The target is a bacterial colicin D immunity protein domain-containing protein: MNLNEFKDCLAKIRENKENRAAQVQNFQNKIWNDEFDNMPENEKEILRTLAYDLDYYEPAQELRSEDPSYYGDERLVLEIEKVLSLL

The starting design is a 68-residue minibinder: SPEERRARIERQHALLLLRIREFFRSLRKFFYDLLGPENAKAINKEIQRMQSEAQAKADAEFEAALAQ

A model of the two together, with the target as the first chain:
């Protein structure tokens, strides 16, 4: 995937509540499989950092209640917006 | 009731998926800390393969439980 395709993927996660968890995992899978196309290393590292942070995304509040490390949709949107501003 | 049984099965599945994510998150962090981000790239690909396999097994168990 090129940078614009990654940015489109992230924008869809930000805008569309339906299937967010699956879409986040799909994004992470592309990162973990090194599916970068013609991207500078600094942009790859921004995306990799996001993929590591997304391991703490859990949409179900009841699963988050005993471990404050997990976060929900509100922080997910903020983290995505932060990354899109850096790219 | 059928609704309560389904809710219980769905909750158990969600918890299992969370435990799988916790384990593989810890494994990615372990190798990131041990090797650094550049050297962790190849192992992260293998970790992802293992995580996908574990999640597929959890999904199969979920479908089997719903079918009973």
């Amino acid at each position: 995937m090129n940078l614009n395709e990654f940015k489109d993927c992230l924008a869809k996660i930000r805008e569309n509540k339906e299937n967010r968890a699956a879409q986040v995992q799909n994004f992470q899978n592309k990162i973990w499989n090194d599916e970068f196309d013609n991207m500078p290393e600094n942009e790859k590292e921004i995306l990799r950092t996001l993929a590591y942070d997304l391991d703490y995304y859990e949409p179900a509040q009841e699963l988050r209640s005993e471990d404050p490390s997990y976060y929900g949709d509100e922080r997910l949107v903020l983290e995505i917006e932060k990354v899109l501003s850096l790219l | 009731s059928p609704e309560e049984r389904r809710a219980r099965i769905e909750r158990q599945h969600a918890l299992l998926l969370l435990r799988i994510r916790e384990f593989f998150r810890s494994l990615r962090k372990f190798f990131y800390d041990l090797l650094g981000p550049e050297n962790a790239k190849a192992i992260n690909k293998e970790i992802q393969r293992m995580q996908s396999e574990a999640q597929a097994k959890a999904d199969a168990e979920f479908e089997a439980a719903l079918a009973q």

The site is mostly helical. On the target, the aromatic residues W32, Y52, Y56 and Y70 and the aliphatic L63 lie among polar and charged groups, including N29, R48, D55 and E58. The binder's first helix runs from L63 to Y52, and its second passes W32 and N29. All structures and binding outcomes here are computational predictions, and none has been measured.

## Variant 1: R21T

R21, on the binder's first helix, forms a salt bridge with target E58. With threonine there, predicted binding is sharply reduced, and no reliable complex emerges. A short, neutral side chain presumably cannot replace that long-reaching charge pair.

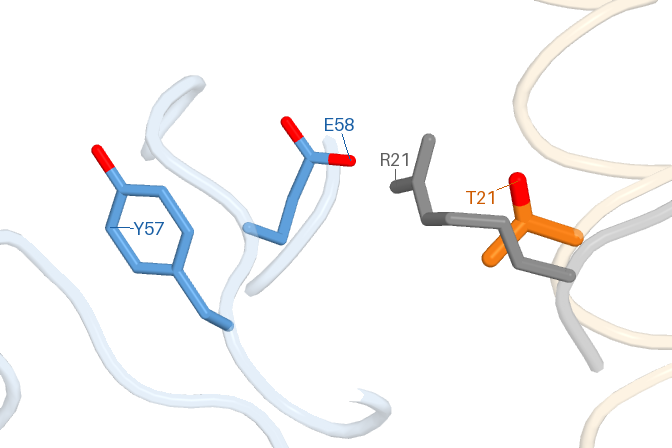
R21T near target Y57 and E58, with the old side chain gray, the new one orange and target residues blue. Throughout, dashed lines are the polar contacts of just the one model drawn; a bond that most other predictions lack is treated as absent in the text.

## Variant 2: L18N and R25K

Binder L18 packs against target L63 and Y70, while binder R25 lies against D55 and Y56 and hydrogen-bonds to Y70. The variant ranks far worse and cannot be placed with confidence. Losing either leucine's nonpolar surface or arginine's broad guanidinium group could be responsible.

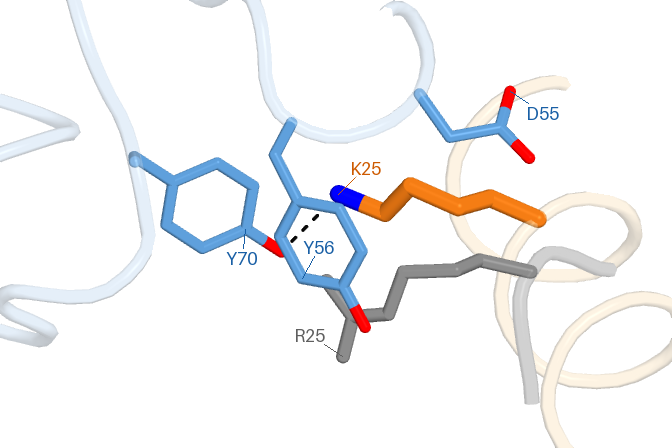
R25K beside target D55, Y56 and Y70.

## Variant 3: E22Y and R28V

Binder E22 hydrogen-bonds to target Y70 and rests against it. Binder R28 covers W32 and Y52 and pairs with D55. The calculation strongly disfavors the two substitutions, leaving the binding mode uncertain. Tyrosine may crowd Y70, or valine may be too short to reach the aromatic rings.

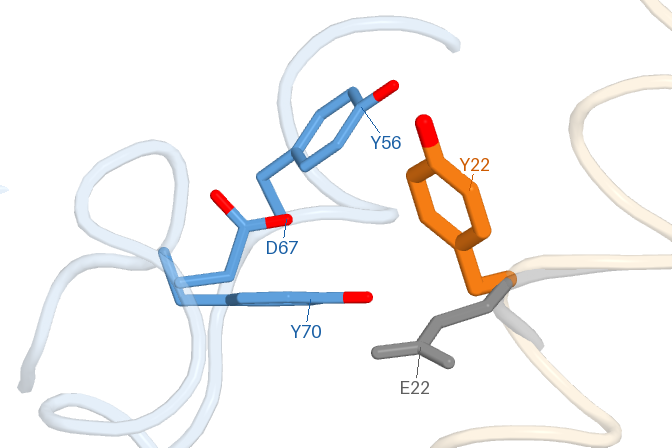
E22Y with target Y56, D67 and Y70.

## Variant 4: Y32W

Binder Y32, late in the first helix, packs against target Y52. Tryptophan is predicted to impair binding. It still meets Y52, but binder K41 loses its contacts with target E41 and R48, so the larger ring seems to disturb its surroundings without adding a partner.

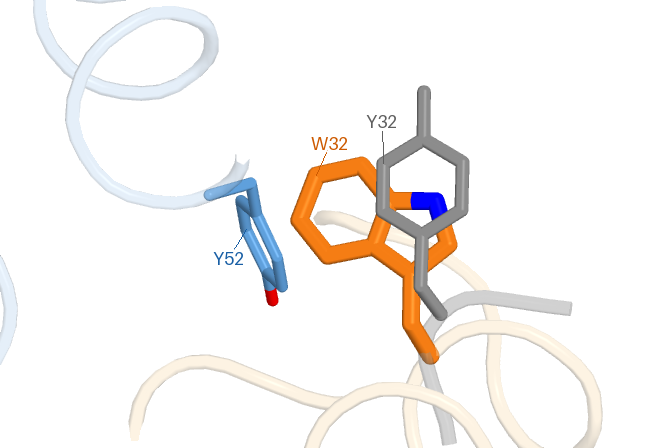
Y32W next to target Y52.

## Variant 5: R25L and N44W

These substitutions replace binder R25, which touches target D55, Y56 and Y70, and the second helix's N44, which contacts W32 and hydrogen-bonds to Y52. The variant ranks much worse, with no dependable pose. Both side chains lose their original hydrogen bonding, and their effects cannot be separated.

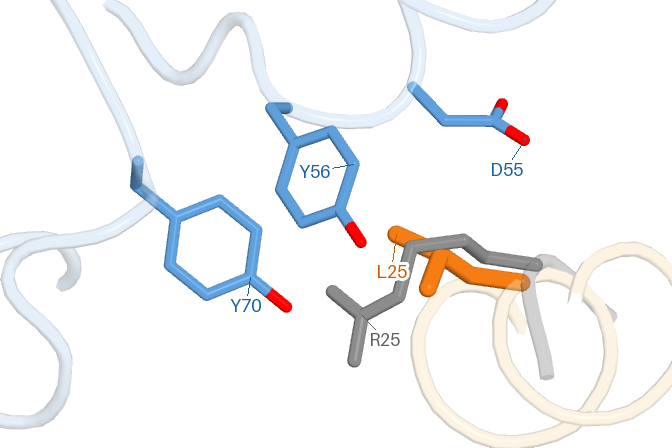
R25L among target D55, Y56 and Y70.

## Variant 6: Y32E and S52Q

Binder Y32 packs on target Y52, whereas binder S52 has no consistent partner. Predicted binding is improved, and this becomes the best design so far. The new E32 still lies against Y52, now hydrogen-bonds to it, and forms a salt bridge with target R48. Binder Q52 only grazes N29.

Elsewhere, binder R21 gains hydrogen bonds to the backbone of target D55 and Y57, and binder K29 settles against Y52, although the R25–Y70, R28–D55 and K41–E41 bonds from binder to target disappear. Glutamate's fit to a basic neighbor is a plausible explanation, but neither substitution is tested alone.

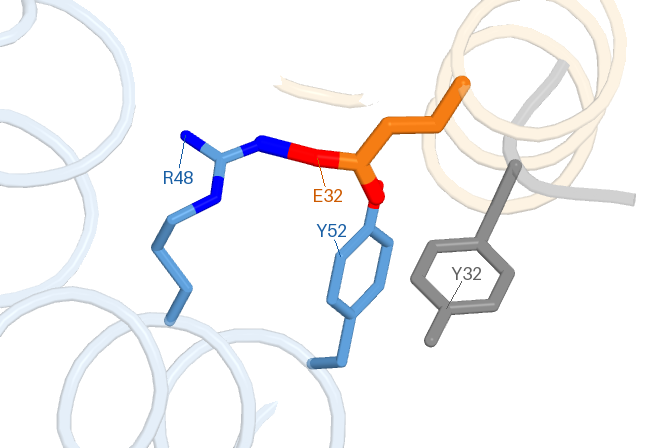
Y32E with target R48 and Y52.

## Variant 7: L15W and R21Q

Binder L15 rests on target L63, and binder R21 now engages both E58 and the nearby backbone. This pair is predicted to impair binding severely, and no convincing complex forms. Glutamine gives up the salt bridge, as threonine did, though tryptophan's bulk may also contribute.

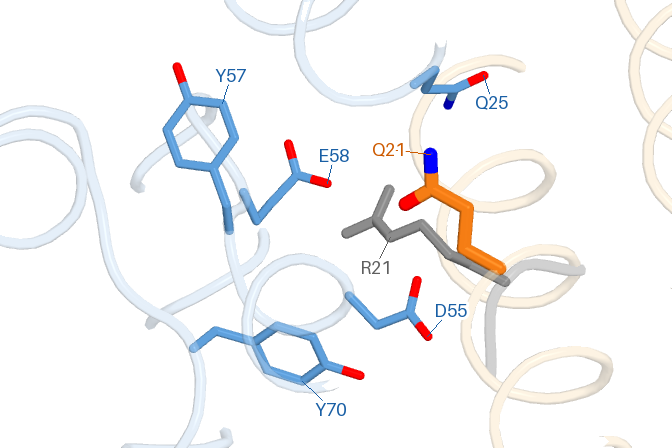
R21Q overlaid on the earlier pose, near target D55, Y57 and E58.

## Variant 8: K29R and Q52E

Binder K29 packs against target Y52, and binder Q52 lightly touches N29. The modelled interface deteriorates markedly. Binder R29 only brushes Y52, D53 and Y56, and binder E52 hydrogen-bonds to N29. Two bonds lost in variant 6 return, but binder E32 loses its bonds to target R48 and Y52, and R21 its bond to the D55 backbone, which may be the greater cost.

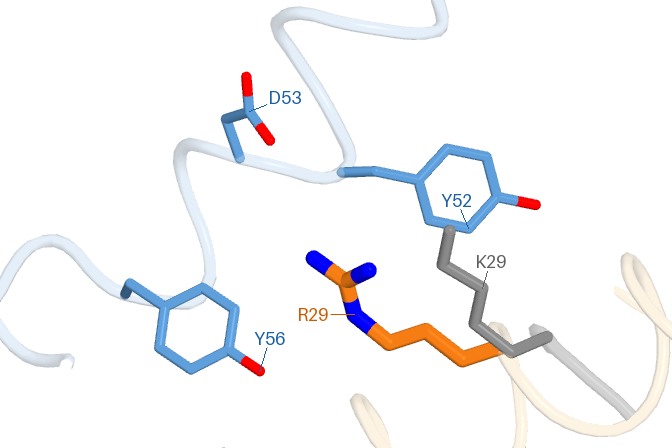
K29R beside target Y52, D53 and Y56.

## Variant 9: P2E and A14G

Binder P2 makes no steady contact, and A14 just reaches target L63. The variant ranks better, so both substitutions are carried forward. Binder E2 stays clear of the target and G14 remains marginal, while binder E22 and E32 come near the like charges of target D67 and E45. The contacts do not explain the gain.

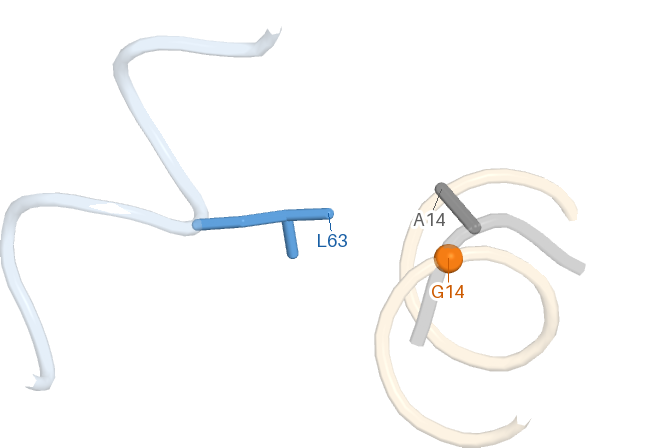
A14G near target L63.

## Variant 10: R28H and K29V

Binder R28 and K29 both lie against target Y52, with R28 also covering W32. Predicted binding falls steeply, and the binder's placement becomes uncertain. Long, basic side chains can drape over aromatic rings, and these shorter replacements probably cover less of them.

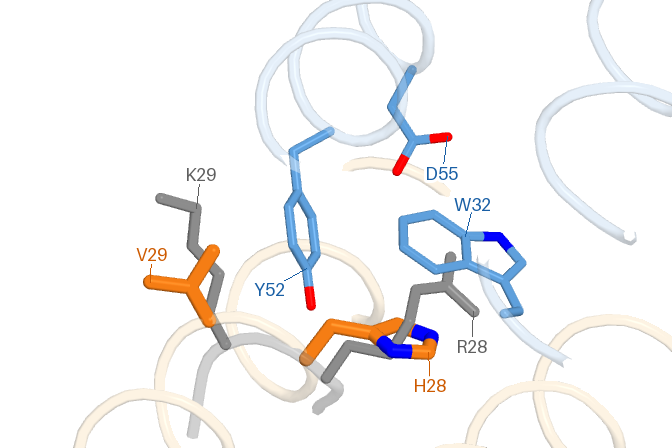
R28H and K29V with target W32, Y52 and D55.

## Variant 11: Q48N

Binder Q48, on the second helix, hydrogen-bonds to target N29 and packs against N29 and W32. Predicted binding is essentially unchanged, and glutamine stays. Asparagine hydrogen-bonds to both N29 and N33 and still meets W32, suggesting that either amide suits this spot.

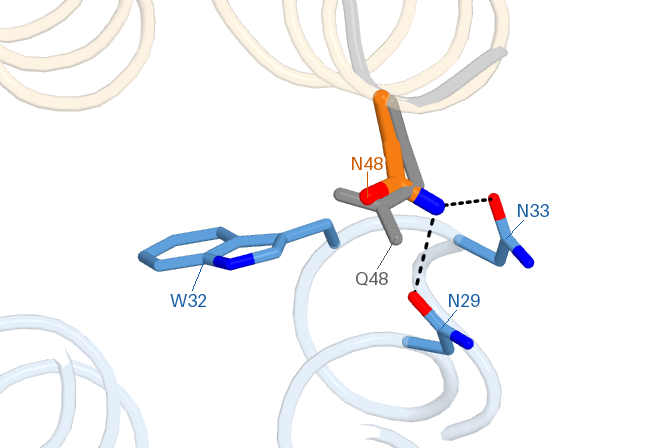
Q48N among target N29, W32 and N33.

## Variant 12: R21K

Binder R21 pairs with target E58 and hydrogen-bonds to the backbone of D55 and Y57. Lysine is strongly disfavored by the calculation. It keeps the E58 and Y57 bonds but loses the one to D55, while binder R25 rearranges and K29 leaves target Y52. Charge alone appears insufficient, probably because arginine's branched tip can serve several acceptors at once.

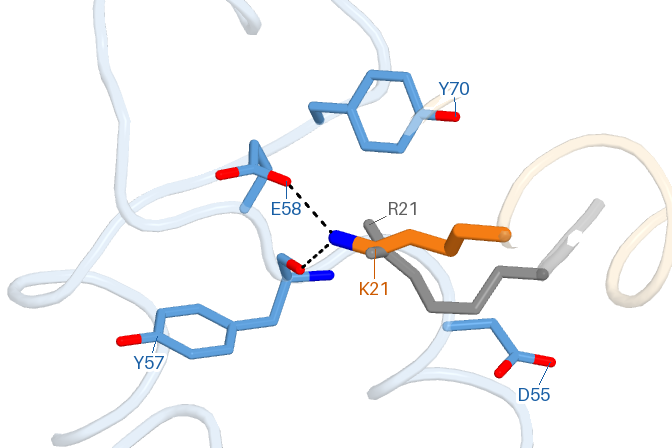
R21K near target D55, Y57, E58 and Y70.

## Variant 13: R21Y and E22Q

Binder R21 holds target E58 and the adjacent backbone, while binder E22 bonds to Y70 close to the acidic D67. The variant ranks far worse and yields no trustworthy pose. Glutamine should ease the charge repulsion, so, given the other results at position 21, losing arginine is the likelier cause.

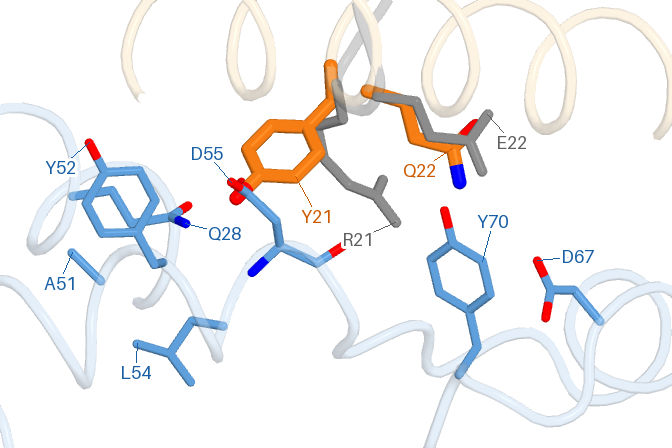
R21Y and E22Q overlaid on the earlier pose, with target residues including D55, D67 and Y70.

## Variant 14: L18F and P37E

Binder L18 packs against target Y70, and P37, in the loop between the binder's helices, skims target R48. The modelled interface deteriorates badly. The binder shifts, putting F18 against target Q25, Q28, N29 and W32 and leaving E37 without a steady partner. Binder L15 and E22 lose their hold on L63 and Y70. The ring may not fit leucine's place, or the loop may need its proline.

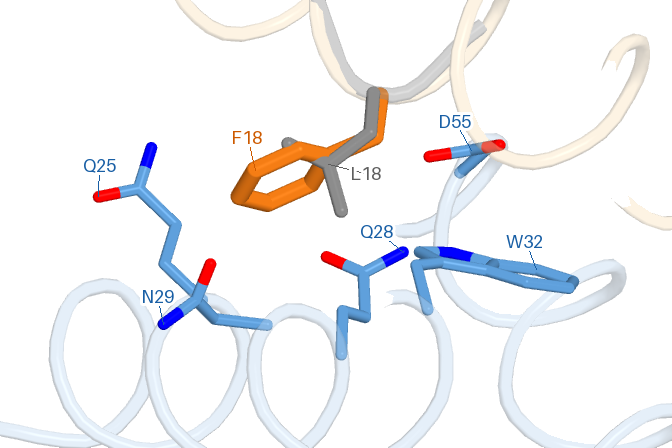
L18F near target Q25, Q28, N29 and W32, with the old binder overlaid on the new pose.

## Variant 15: L18R and K29R

Binder L18 and K29 rest on target Y70 and Y52, respectively. This variant ranks about level with the best design so far and is not adopted. Binder R18 packs against L63 and Y70, pairs with E58 and hydrogen-bonds to the L63 backbone, but weakened contacts from binder R21 and E22 may offset this. Binder R29 keeps the Y52 packing, which casts some suspicion on Q52E in variant 8.

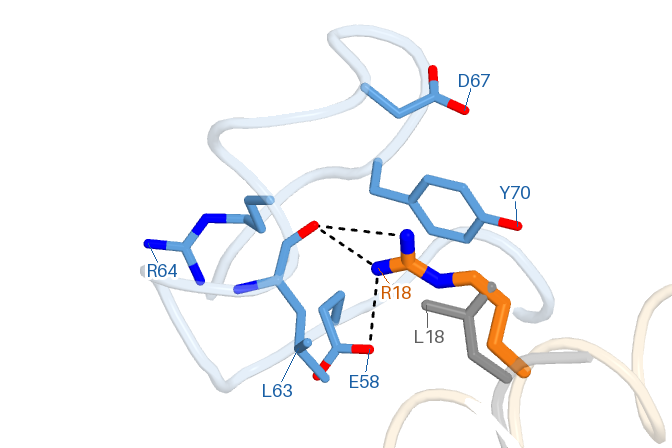
L18R with target E58, L63, R64, D67 and Y70.

## Variant 16: L18F and Q48R

Binder L18 contacts target Y70, and binder Q48 sits against N29 and W32. Predicted binding is greatly reduced, with no well-defined complex. Phenylalanine at 18 has now accompanied two large drops, though arginine could also be too long for the amide's place.

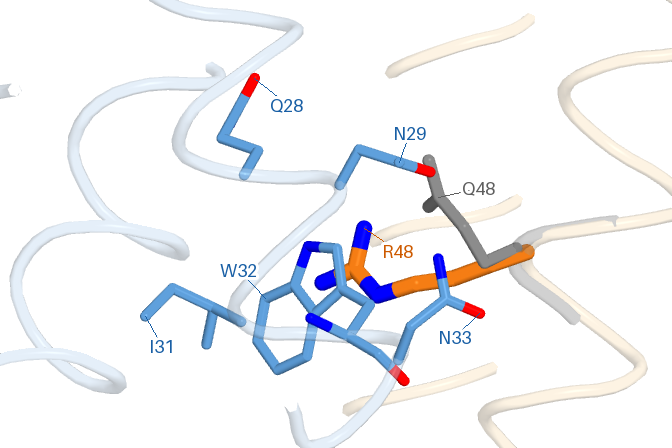
Q48R overlaid on the earlier pose, near target N29, W32 and N33.

## Variant 17: N44D

In the best design so far, binder N44 makes only glancing contact with target W32. Aspartate is predicted to impair binding drastically, and the pose becomes unreliable. Since the size hardly changes, the likely problem is a negative charge beside the tryptophan on an already acidic target.

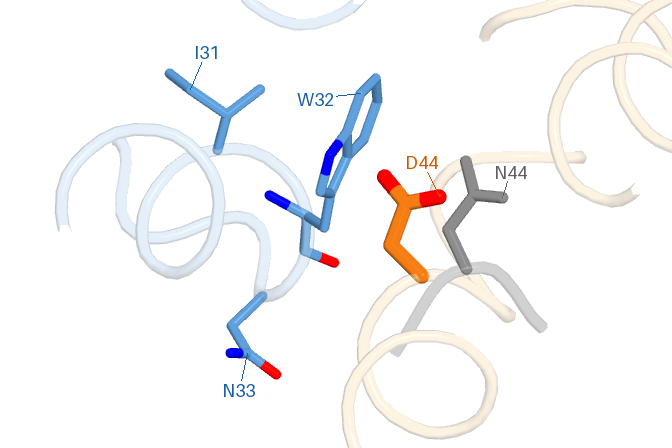
N44D overlaid on the earlier pose, beside target I31, W32 and N33.

## Variant 18: N44F

The same binder N44, lightly touching target W32, becomes phenylalanine. The calculation favors this substitution, and it is kept. F44 packs against W32, and binder K45 gains a backbone-to-backbone hydrogen bond with that residue. A nonpolar ring probably covers the tryptophan better than a small polar group does. The tryptophan in variant 5 came with R25L, so it says little about aromatics here.

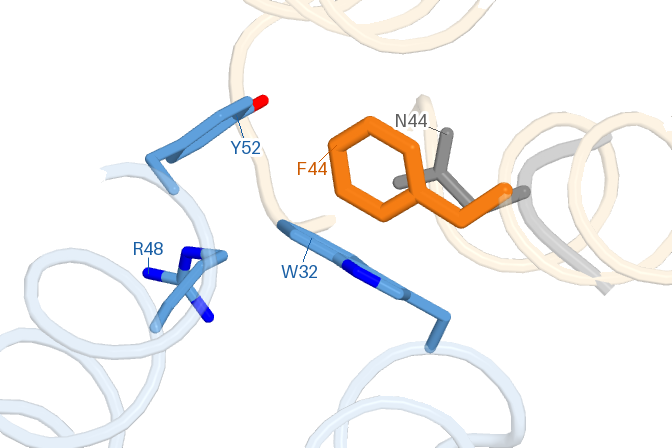
N44F with target W32, R48 and Y52.

## What the target wants

The best design overall carries P2E, A14G, Y32E, N44F and S52Q. It ranks far better than the start and has a confidently predicted interface.

Its sequence is: SEEERRARIERQHGLLLLRIREFFRSLRKFFEDLLGPENAKAIFKEIQRMQQEAQAKADAEFEAALAQ

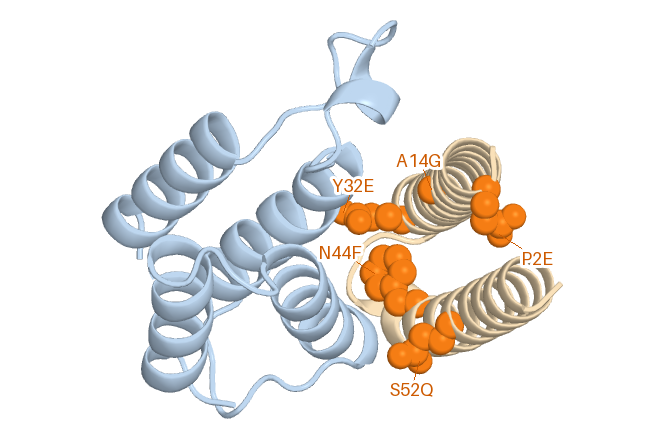
The final complex, with the target pale blue, the binder pale orange and the side chains that differ from the start as orange spheres.

The predictions most clearly favor arginine at binder position 21, reaching target E58 and the D55 backbone, where even lysine is a poor substitute. They also favor phenylalanine at 44 against target W32, an amide at 48 beside N29, and, with less certainty, glutamate at 32 hydrogen-bonded to Y52.

The rest of the modelled interface rests on the binder's first helix: L15 on target L63, L18 and E22 on Y70, and the long, basic R25, R28 and K29 across D55, Y56, Y52 and W32. These were changed only in pairs, so their individual importance is less certain, and arginine appears tolerable at 18 and 29 together.

The calculations argue against replacing binder R21, placing aspartate at 44 or enlarging 32 to tryptophan. More tentatively, they disfavor phenylalanine at 18 and shorter side chains at 25, 28 and 29.